Substitutions in a minibinder against a Trichoderma A/B barrel protein

A proline, with its rigid nonpolar ring, sits between acidic residues and a stretch of helix on the target, a stress-response A/B barrel domain-containing protein from Trichoderma. An 82-residue minibinder is modelled over this site. Every structure and outcome here is computed, and none comes from a binding measurement.

Target sequence: MAIIHLVLLAFKADAAPEAIADANAGLLALKDNCLHATTKTPYIKSVTGGINNSPEGRNNGLTHGFSFEFGSFEDRAYYLKEDPAHQSLVAKLIPIVEKLTVFDYETGVFQ

Starting binder: GKIVARLTEAEAKDIASEKIDKGLAFFIPHESEGKSGYALVAIINGKPYLYDFNTKEVEEISDKEFEELKELMEELMERFGF

Predicted complex (target, then binder):
């Protein structure tokens, strides 16, 4: 059982290519940089990301997707509310992101 | 305000990890030297400071500036859930 956190975004038209590259790298690096408050070890089970390549044209202007896997609701809550690596990345991203859609689910849960 | 110190990025992140859980620090988007960046805002010995990750300098800020930045941070974190 896993908790999936999907982050779909588009960068501002005037964002510099190197700022975009840094943002992509920073999002992927959260796998290693987000550490549990007490054990000081990584707690995010998986981070993947990439540019939209769906041919269907239904991306709603969102160009980049990232998927985060958490092992517990407690780990996701810590990530969203307290983790300083996450918080610092958010502050860096806000000035260069035009659109953001977040969608979370627990695997196999439909009720 | 007044520049009162310089810190390495590692020192600033250590302060952040100690204080954020206690509600005594937060990160905020911050432009300086004509470029995008971010800052750490923290209460140290009851007084607010801002550390600029671009310049590596610590600046004293007023209580009014602290409250304005805190309100902005709360608004931004509600709207952005990376």
């Amino acid at each position: 059982m896993a908790i999936i956190h999907l982050v779909l975004l588009a960068f501002k038209a005037d964002a510099a290519p190197e700022a975009i590259a840094d943002a992509n790298a920073g999002l992927l690096a959260l796998k290693d940089n987000c550490l549990h408050a007490t054990t000081k070890t990584p707690y995010i089970k998986s981070v993947t990301g990439g540019i939209n390549n769906s041919p269907e044209g239904r991306n709603n202007g969102l160009t980049h997707g990232f998927s985060f896997e958490f092992g517990s609701f407690e780990d996701r809550a810590y990530y969203l509310k307290e983790d300083p690596a996450h918080q610092s990345l958010v502050a860096k991203l806000i000035p260069i992101v035009e659109k953001l859609t977040v969608f979370d689910y627990e695997t196999g849960v439909f009720q | 305000g007044k520049i009162v110190a310089r810190l390495t990025e590692a020192e600033a992140k250590d302060i952040a990890s100690e204080k954020i859980d206690k509600g005594l620090a937060f990160f905020i988007p911050h432009e300086s030297e004509g470029k995008s960046g971010y800052a750490l805002v923290a209460i140290i010995n009851g007084k607010p400071y801002l550390y600029d990750f671009n310049t590596k300098e610590v600046e004293e800020i007023s209580d009014k500036e602290f409250e304005e930045l805190k309100e902005l941070m709360e608004e931004l974190m509600e709207r952005f859930g990376f």

Residues are the binder's unless marked as the target's. In the first helix, I20 rests on that proline, target P84. Strand residues F27, P29 and Y38 cover the target helix from P84 to P95. L76, M77 and F80 in the second helix meet nonpolar target side chains, as does the terminal F82. Each mutant is made from and compared with the working design, the best so far.

Problem: What does S36E, in the third strand, do?

Solution: It scores level with the start, which stays. Serine only grazes target P95, and glutamate merely brushes target P95 and I96, so the position appears peripheral.

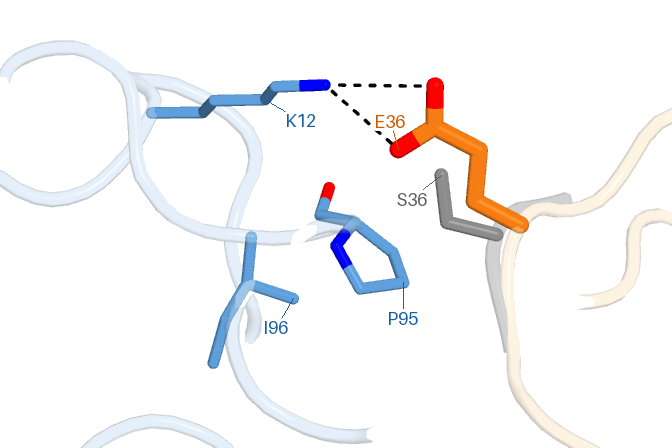
S36E beside target K12, P95 and I96, with the old side chain gray, the new one orange and target residues blue. Here and below, any dashes link polar atoms that lie close in one sampled model; the text goes by what most predictions agree on, which may be fewer bonds.

Problem: How do the helix substitutions I20K and F80V fare together?

Solution: They score below the working design. I20 lay against target P84, and F80 against target I94 and L100, but the mutant cannot be placed reliably. Either the added charge or the smaller side chain could spoil nonpolar packing.

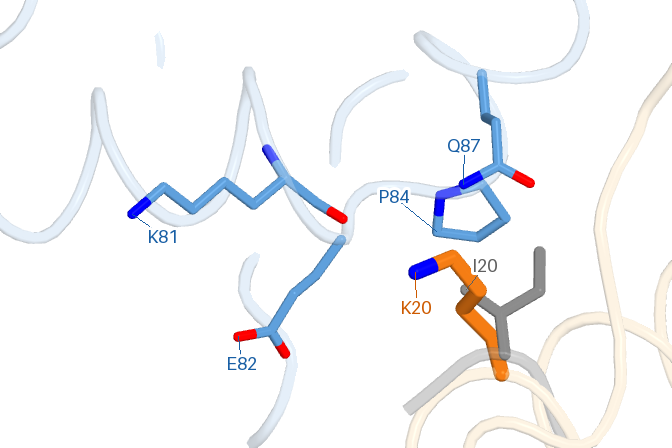
I20K overlaid on the earlier pose, near target E82, P84 and Q87.

Problem: What follows from F26P in the second strand?

Solution: It is predicted to impair binding. F26 hardly reaches target Q87, yet the mutant has no dependable pose. Proline lacks a backbone NH and may distort the strand carrying F27.

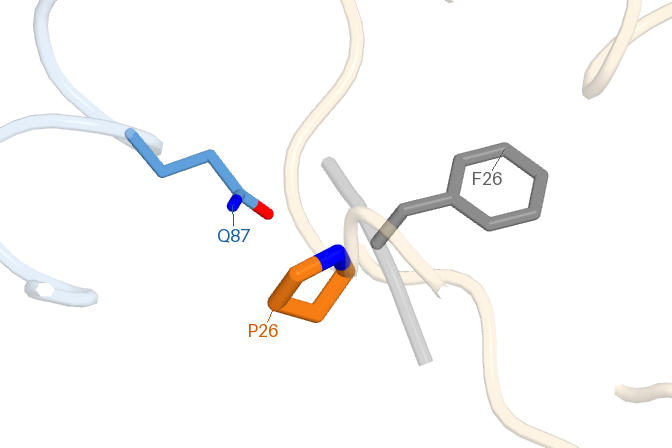
F26P overlaid on the earlier pose, near target Q87.

Problem: What happens with M73Y in the second helix and F82M at the terminus?

Solution: The mutant scores far above the start and becomes the working design. M73 had no stable partner, while Y73 brushes target Q87. M82 keeps the backbone hydrogen bonds to target H5 and Y79 and the packing against target L93 and L100, exchanging target L9, V90 and V97 for V7. F27 and G81 lose their backbone bonds to the target. Flexible methionine may fit this nonpolar patch better, but neither substitution is tested alone.

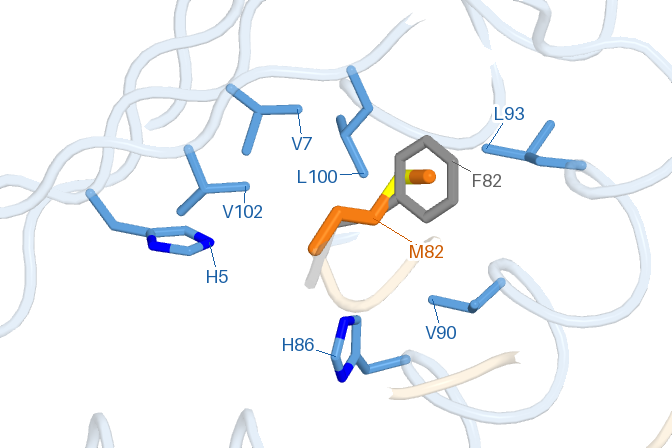
F82M among target H5, V7, V90, L93 and L100.

Problem: How do F26H and F27Y, neighbours in the second strand, compare?

Solution: They score far below the working design. H26 still grazes target Q87, and Y27 keeps phenylalanine's contacts with target P84, Q87 and S88. The contacts do not explain the drop, though burying more polar rings may be costly.

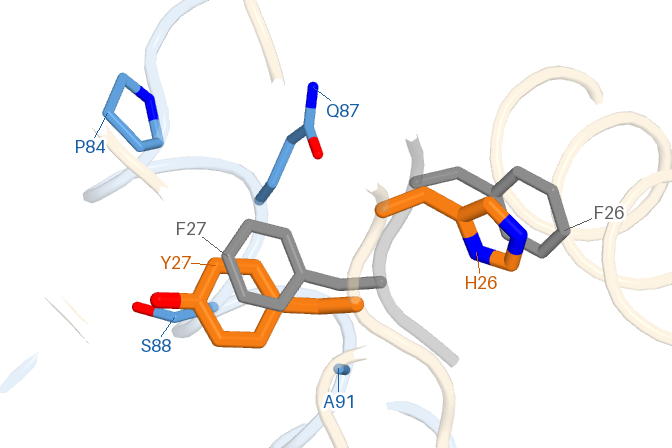
F26H and F27Y near target P84, Q87, S88 and A91.

Problem: What about F26Q with the terminal M82W?

Solution: The pair is predicted to impair binding greatly. F26 skimmed target Q87 and M82 nestled against target V7, L93 and L100, whereas the mutant finds no convincing placement. Polarity in the strand or bulk at the terminus could be responsible.

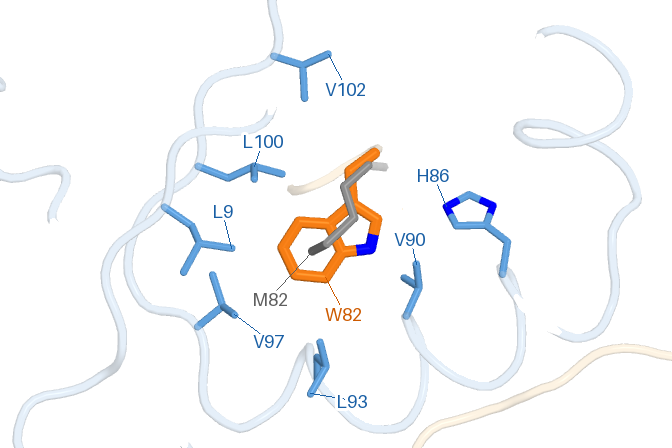
M82W among target L9, H86, V90, L93 and L100.

Problem: What is the effect of P29I in the second strand?

Solution: It scores far below the working design. Proline fitted against target A91, I94 and P95, and with isoleucine the pose is uncertain. The compact ring or its backbone restraint probably matters beyond being nonpolar.

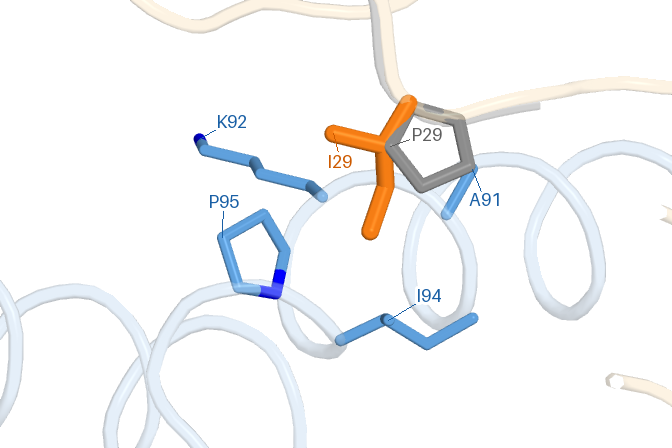
P29I overlaid on the earlier pose, near target A91, I94 and P95.

Problem: How does L76I fare in the second helix?

Solution: It is predicted to impair binding sharply. Both isomers lean on target I94, so the contacts offer no explanation. Isoleucine branches closer to the backbone, which may suit this helix less well.

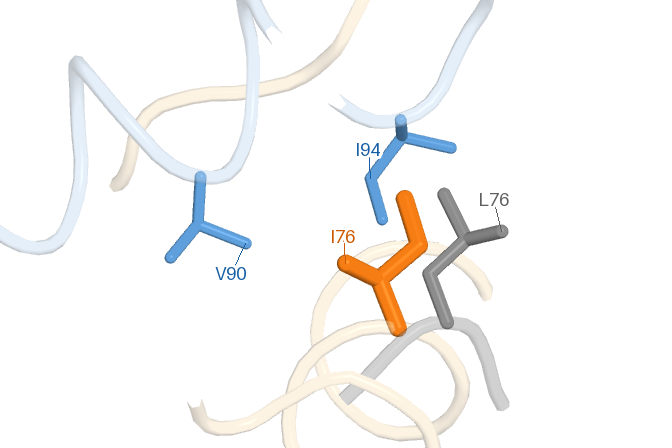
L76I beside target V90 and I94.

Problem: What does R79G do in the same helix?

Solution: This mutant scores far below the working design. Arginine only skimmed target L100, and glycine has no lasting contact. That loss seems too small to account for the result, and glycine may instead loosen the helix that presents F80.

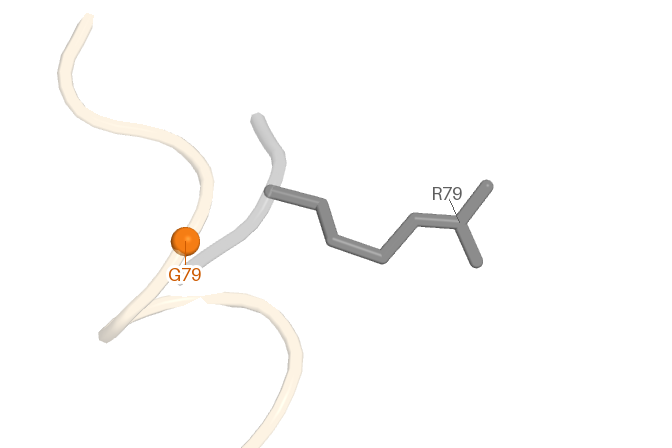
A close view of R79G.

Problem: What comes of F27T in the second strand?

Solution: It is predicted to impair binding severely. The ring spanned target P84, Q87 and S88, and no trustworthy pose emerges without it. Threonine is probably too small to cover that surface.

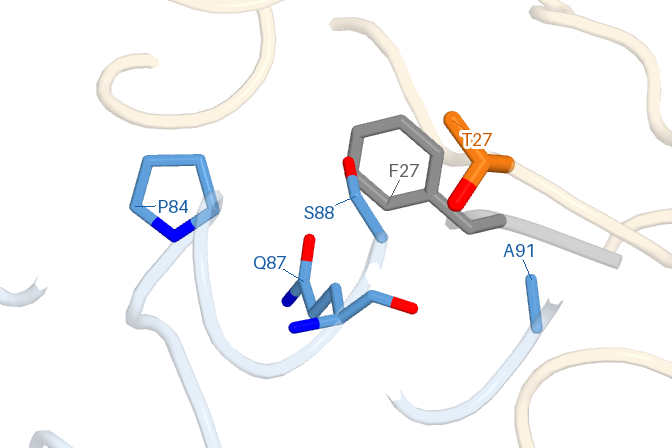
F27T near target P84, Q87, S88 and A91.

Problem: How does S17A, in the first helix, compare?

Solution: It scores about the same and is not kept. Serine and alanine both scarcely reach target P84, suggesting that the serine hydroxyl adds little.

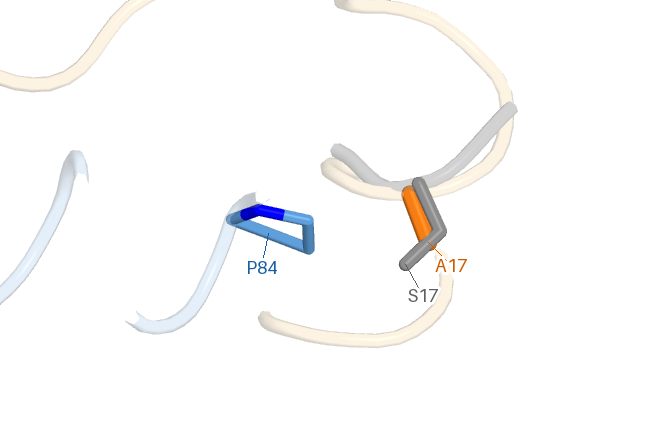
S17A beside target P84.

Problem: What happens when Y38L in the third strand accompanies M82W?

Solution: The mutant scores far below the working design. Leucine retains tyrosine's contacts with target S88, A91 and K92. W82 adds packing against target V90, and one backbone hydrogen bond moves from target H5 to H86. Tryptophan may displace the terminus, but it is never tested alone.

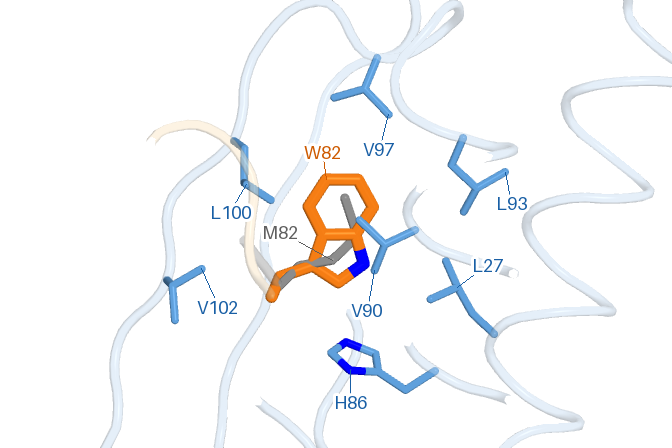
M82W among target H86, V90, L93, V97 and L100.

Problem: What does Y38I do in that strand?

Solution: It is predicted to improve binding and is carried forward. Isoleucine meets the same target S88, A91 and K92, so the contacts leave the gain unexplained. Its beta-branched shape generally favors strands and may steady this one.

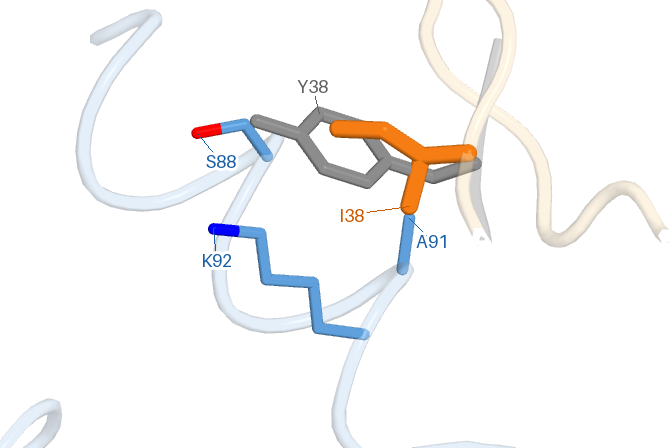
Y38I beside target S88, A91 and K92.

Problem: How do S17Y and D21P fare in the first helix?

Solution: They score above the working design, and both are kept. Y17 lies against target P84, which serine only grazed, and A16 now packs there too. D21 pressed a negative charge against target E82, while neutral P21 just brushes it. Better cover of the target proline, relief of repulsion, or both may contribute.

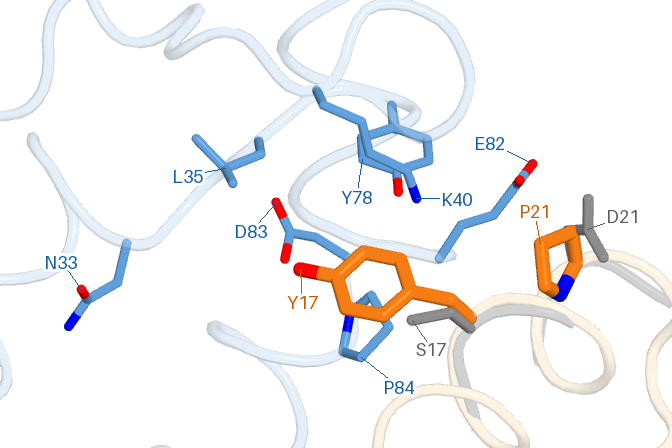
S17Y and D21P near target K40, E82, D83 and P84.

Problem: What follows from A16I in the first helix with I28W in the second strand?

Solution: The mutant scores far below the working design. Position 16 stays on target P84, and W28 skims target I94 as well as A91, which I28 already grazed. I20 loses target E82 and P84, and Y73 loses a hydrogen bond to target Q87. Bulk at either position may push neighbours away.

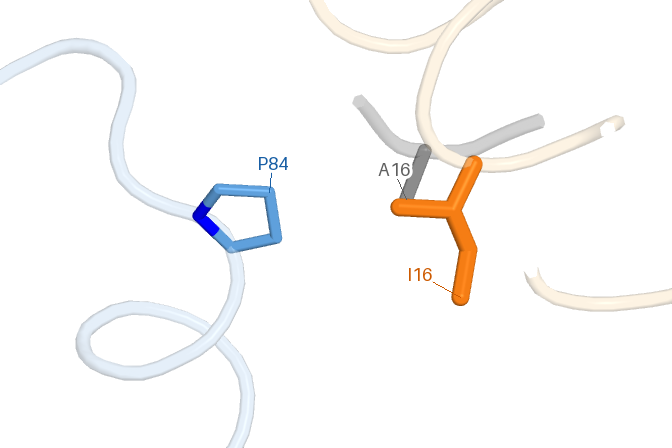
A16I beside target P84.

Problem: What is the effect of K13F in the first helix?

Solution: It is predicted to improve binding and joins the working design. Lysine had no consistent partner, whereas phenylalanine settles on target P84 and S88. Y17 also gains target A37, and P21 closes on target E82. The new ring plausibly extends the nonpolar cover around the target proline.

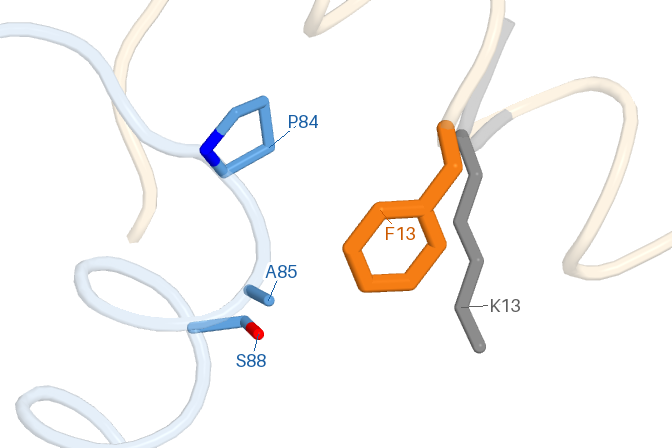
K13F near target P84, A85 and S88.

Problem: What does Y73H do in the second helix?

Solution: Predicted binding is essentially unchanged, so tyrosine stays. Both rings rest against target Q87, which seems to accept either. New contacts from M77 to target Q87 and from the M82 backbone to target Y79 bring no evident gain.

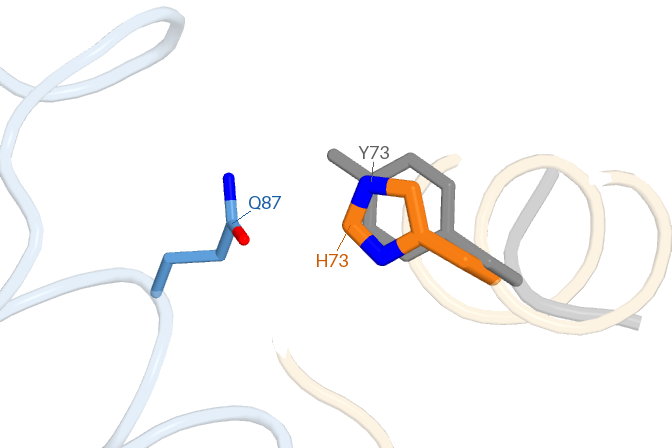
Y73H beside target Q87.

Problem: How does I20V compare in the first helix?

Solution: It scores on a par with the working design, which keeps isoleucine. Valine holds target E82 but gives up P84, and Y17 loses target A37. Neighbouring side chains may already cover the target proline well enough.

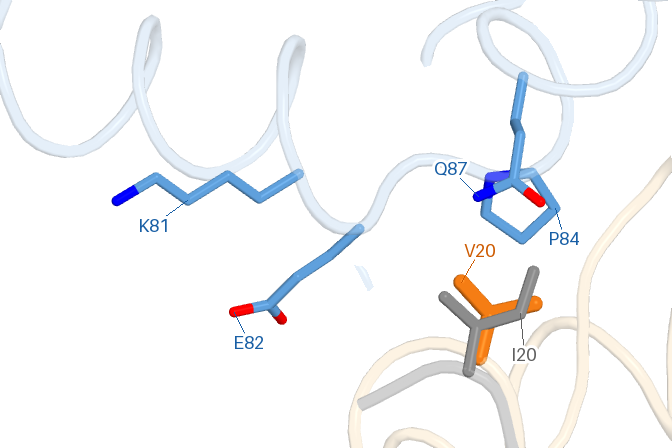
I20V near target K81, E82, P84 and Q87.

The best design carries K13F, S17Y, D21P, Y38I, M73Y and F82M. It scores far above the start, and its interface is predicted with confidence.

Final binder: GKIVARLTEAEAFDIAYEKIPKGLAFFIPHESEGKSGIALVAIINGKPYLYDFNTKEVEEISDKEFEELKELYEELMERFGM

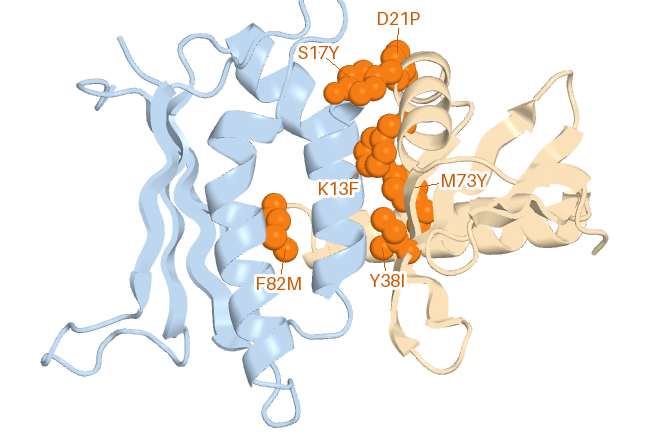
The whole final complex, with the target pale blue, the binder pale orange and side chains that differ from the start as orange spheres.

The predictions favor surrounding target P84 with aromatic and nonpolar side chains, here F13, A16, Y17, I20 and F27, with valine also tolerated at 20. A neutral residue at 21 appears to suit target E82, though that change is never isolated. Along the target helix, they favor phenylalanine at 27, proline at 29, isoleucine at 38 and tyrosine or histidine at 73. Nonpolar L76, M77 and F80 cover target V90, I94 and V97, while M82 reaches target V7, L93 and L100 and bonds through its backbone to target H5.

They argue against shrinking F27 to threonine, placing isoleucine at 29 or 76, or putting glycine at 79. F26 is best retained despite its faint contact, since every mutant replacing it scores lower. Tryptophan at 82, added bulk at 16 and 28, and I20K with F80V also look unfavorable, on the weaker evidence of paired substitutions.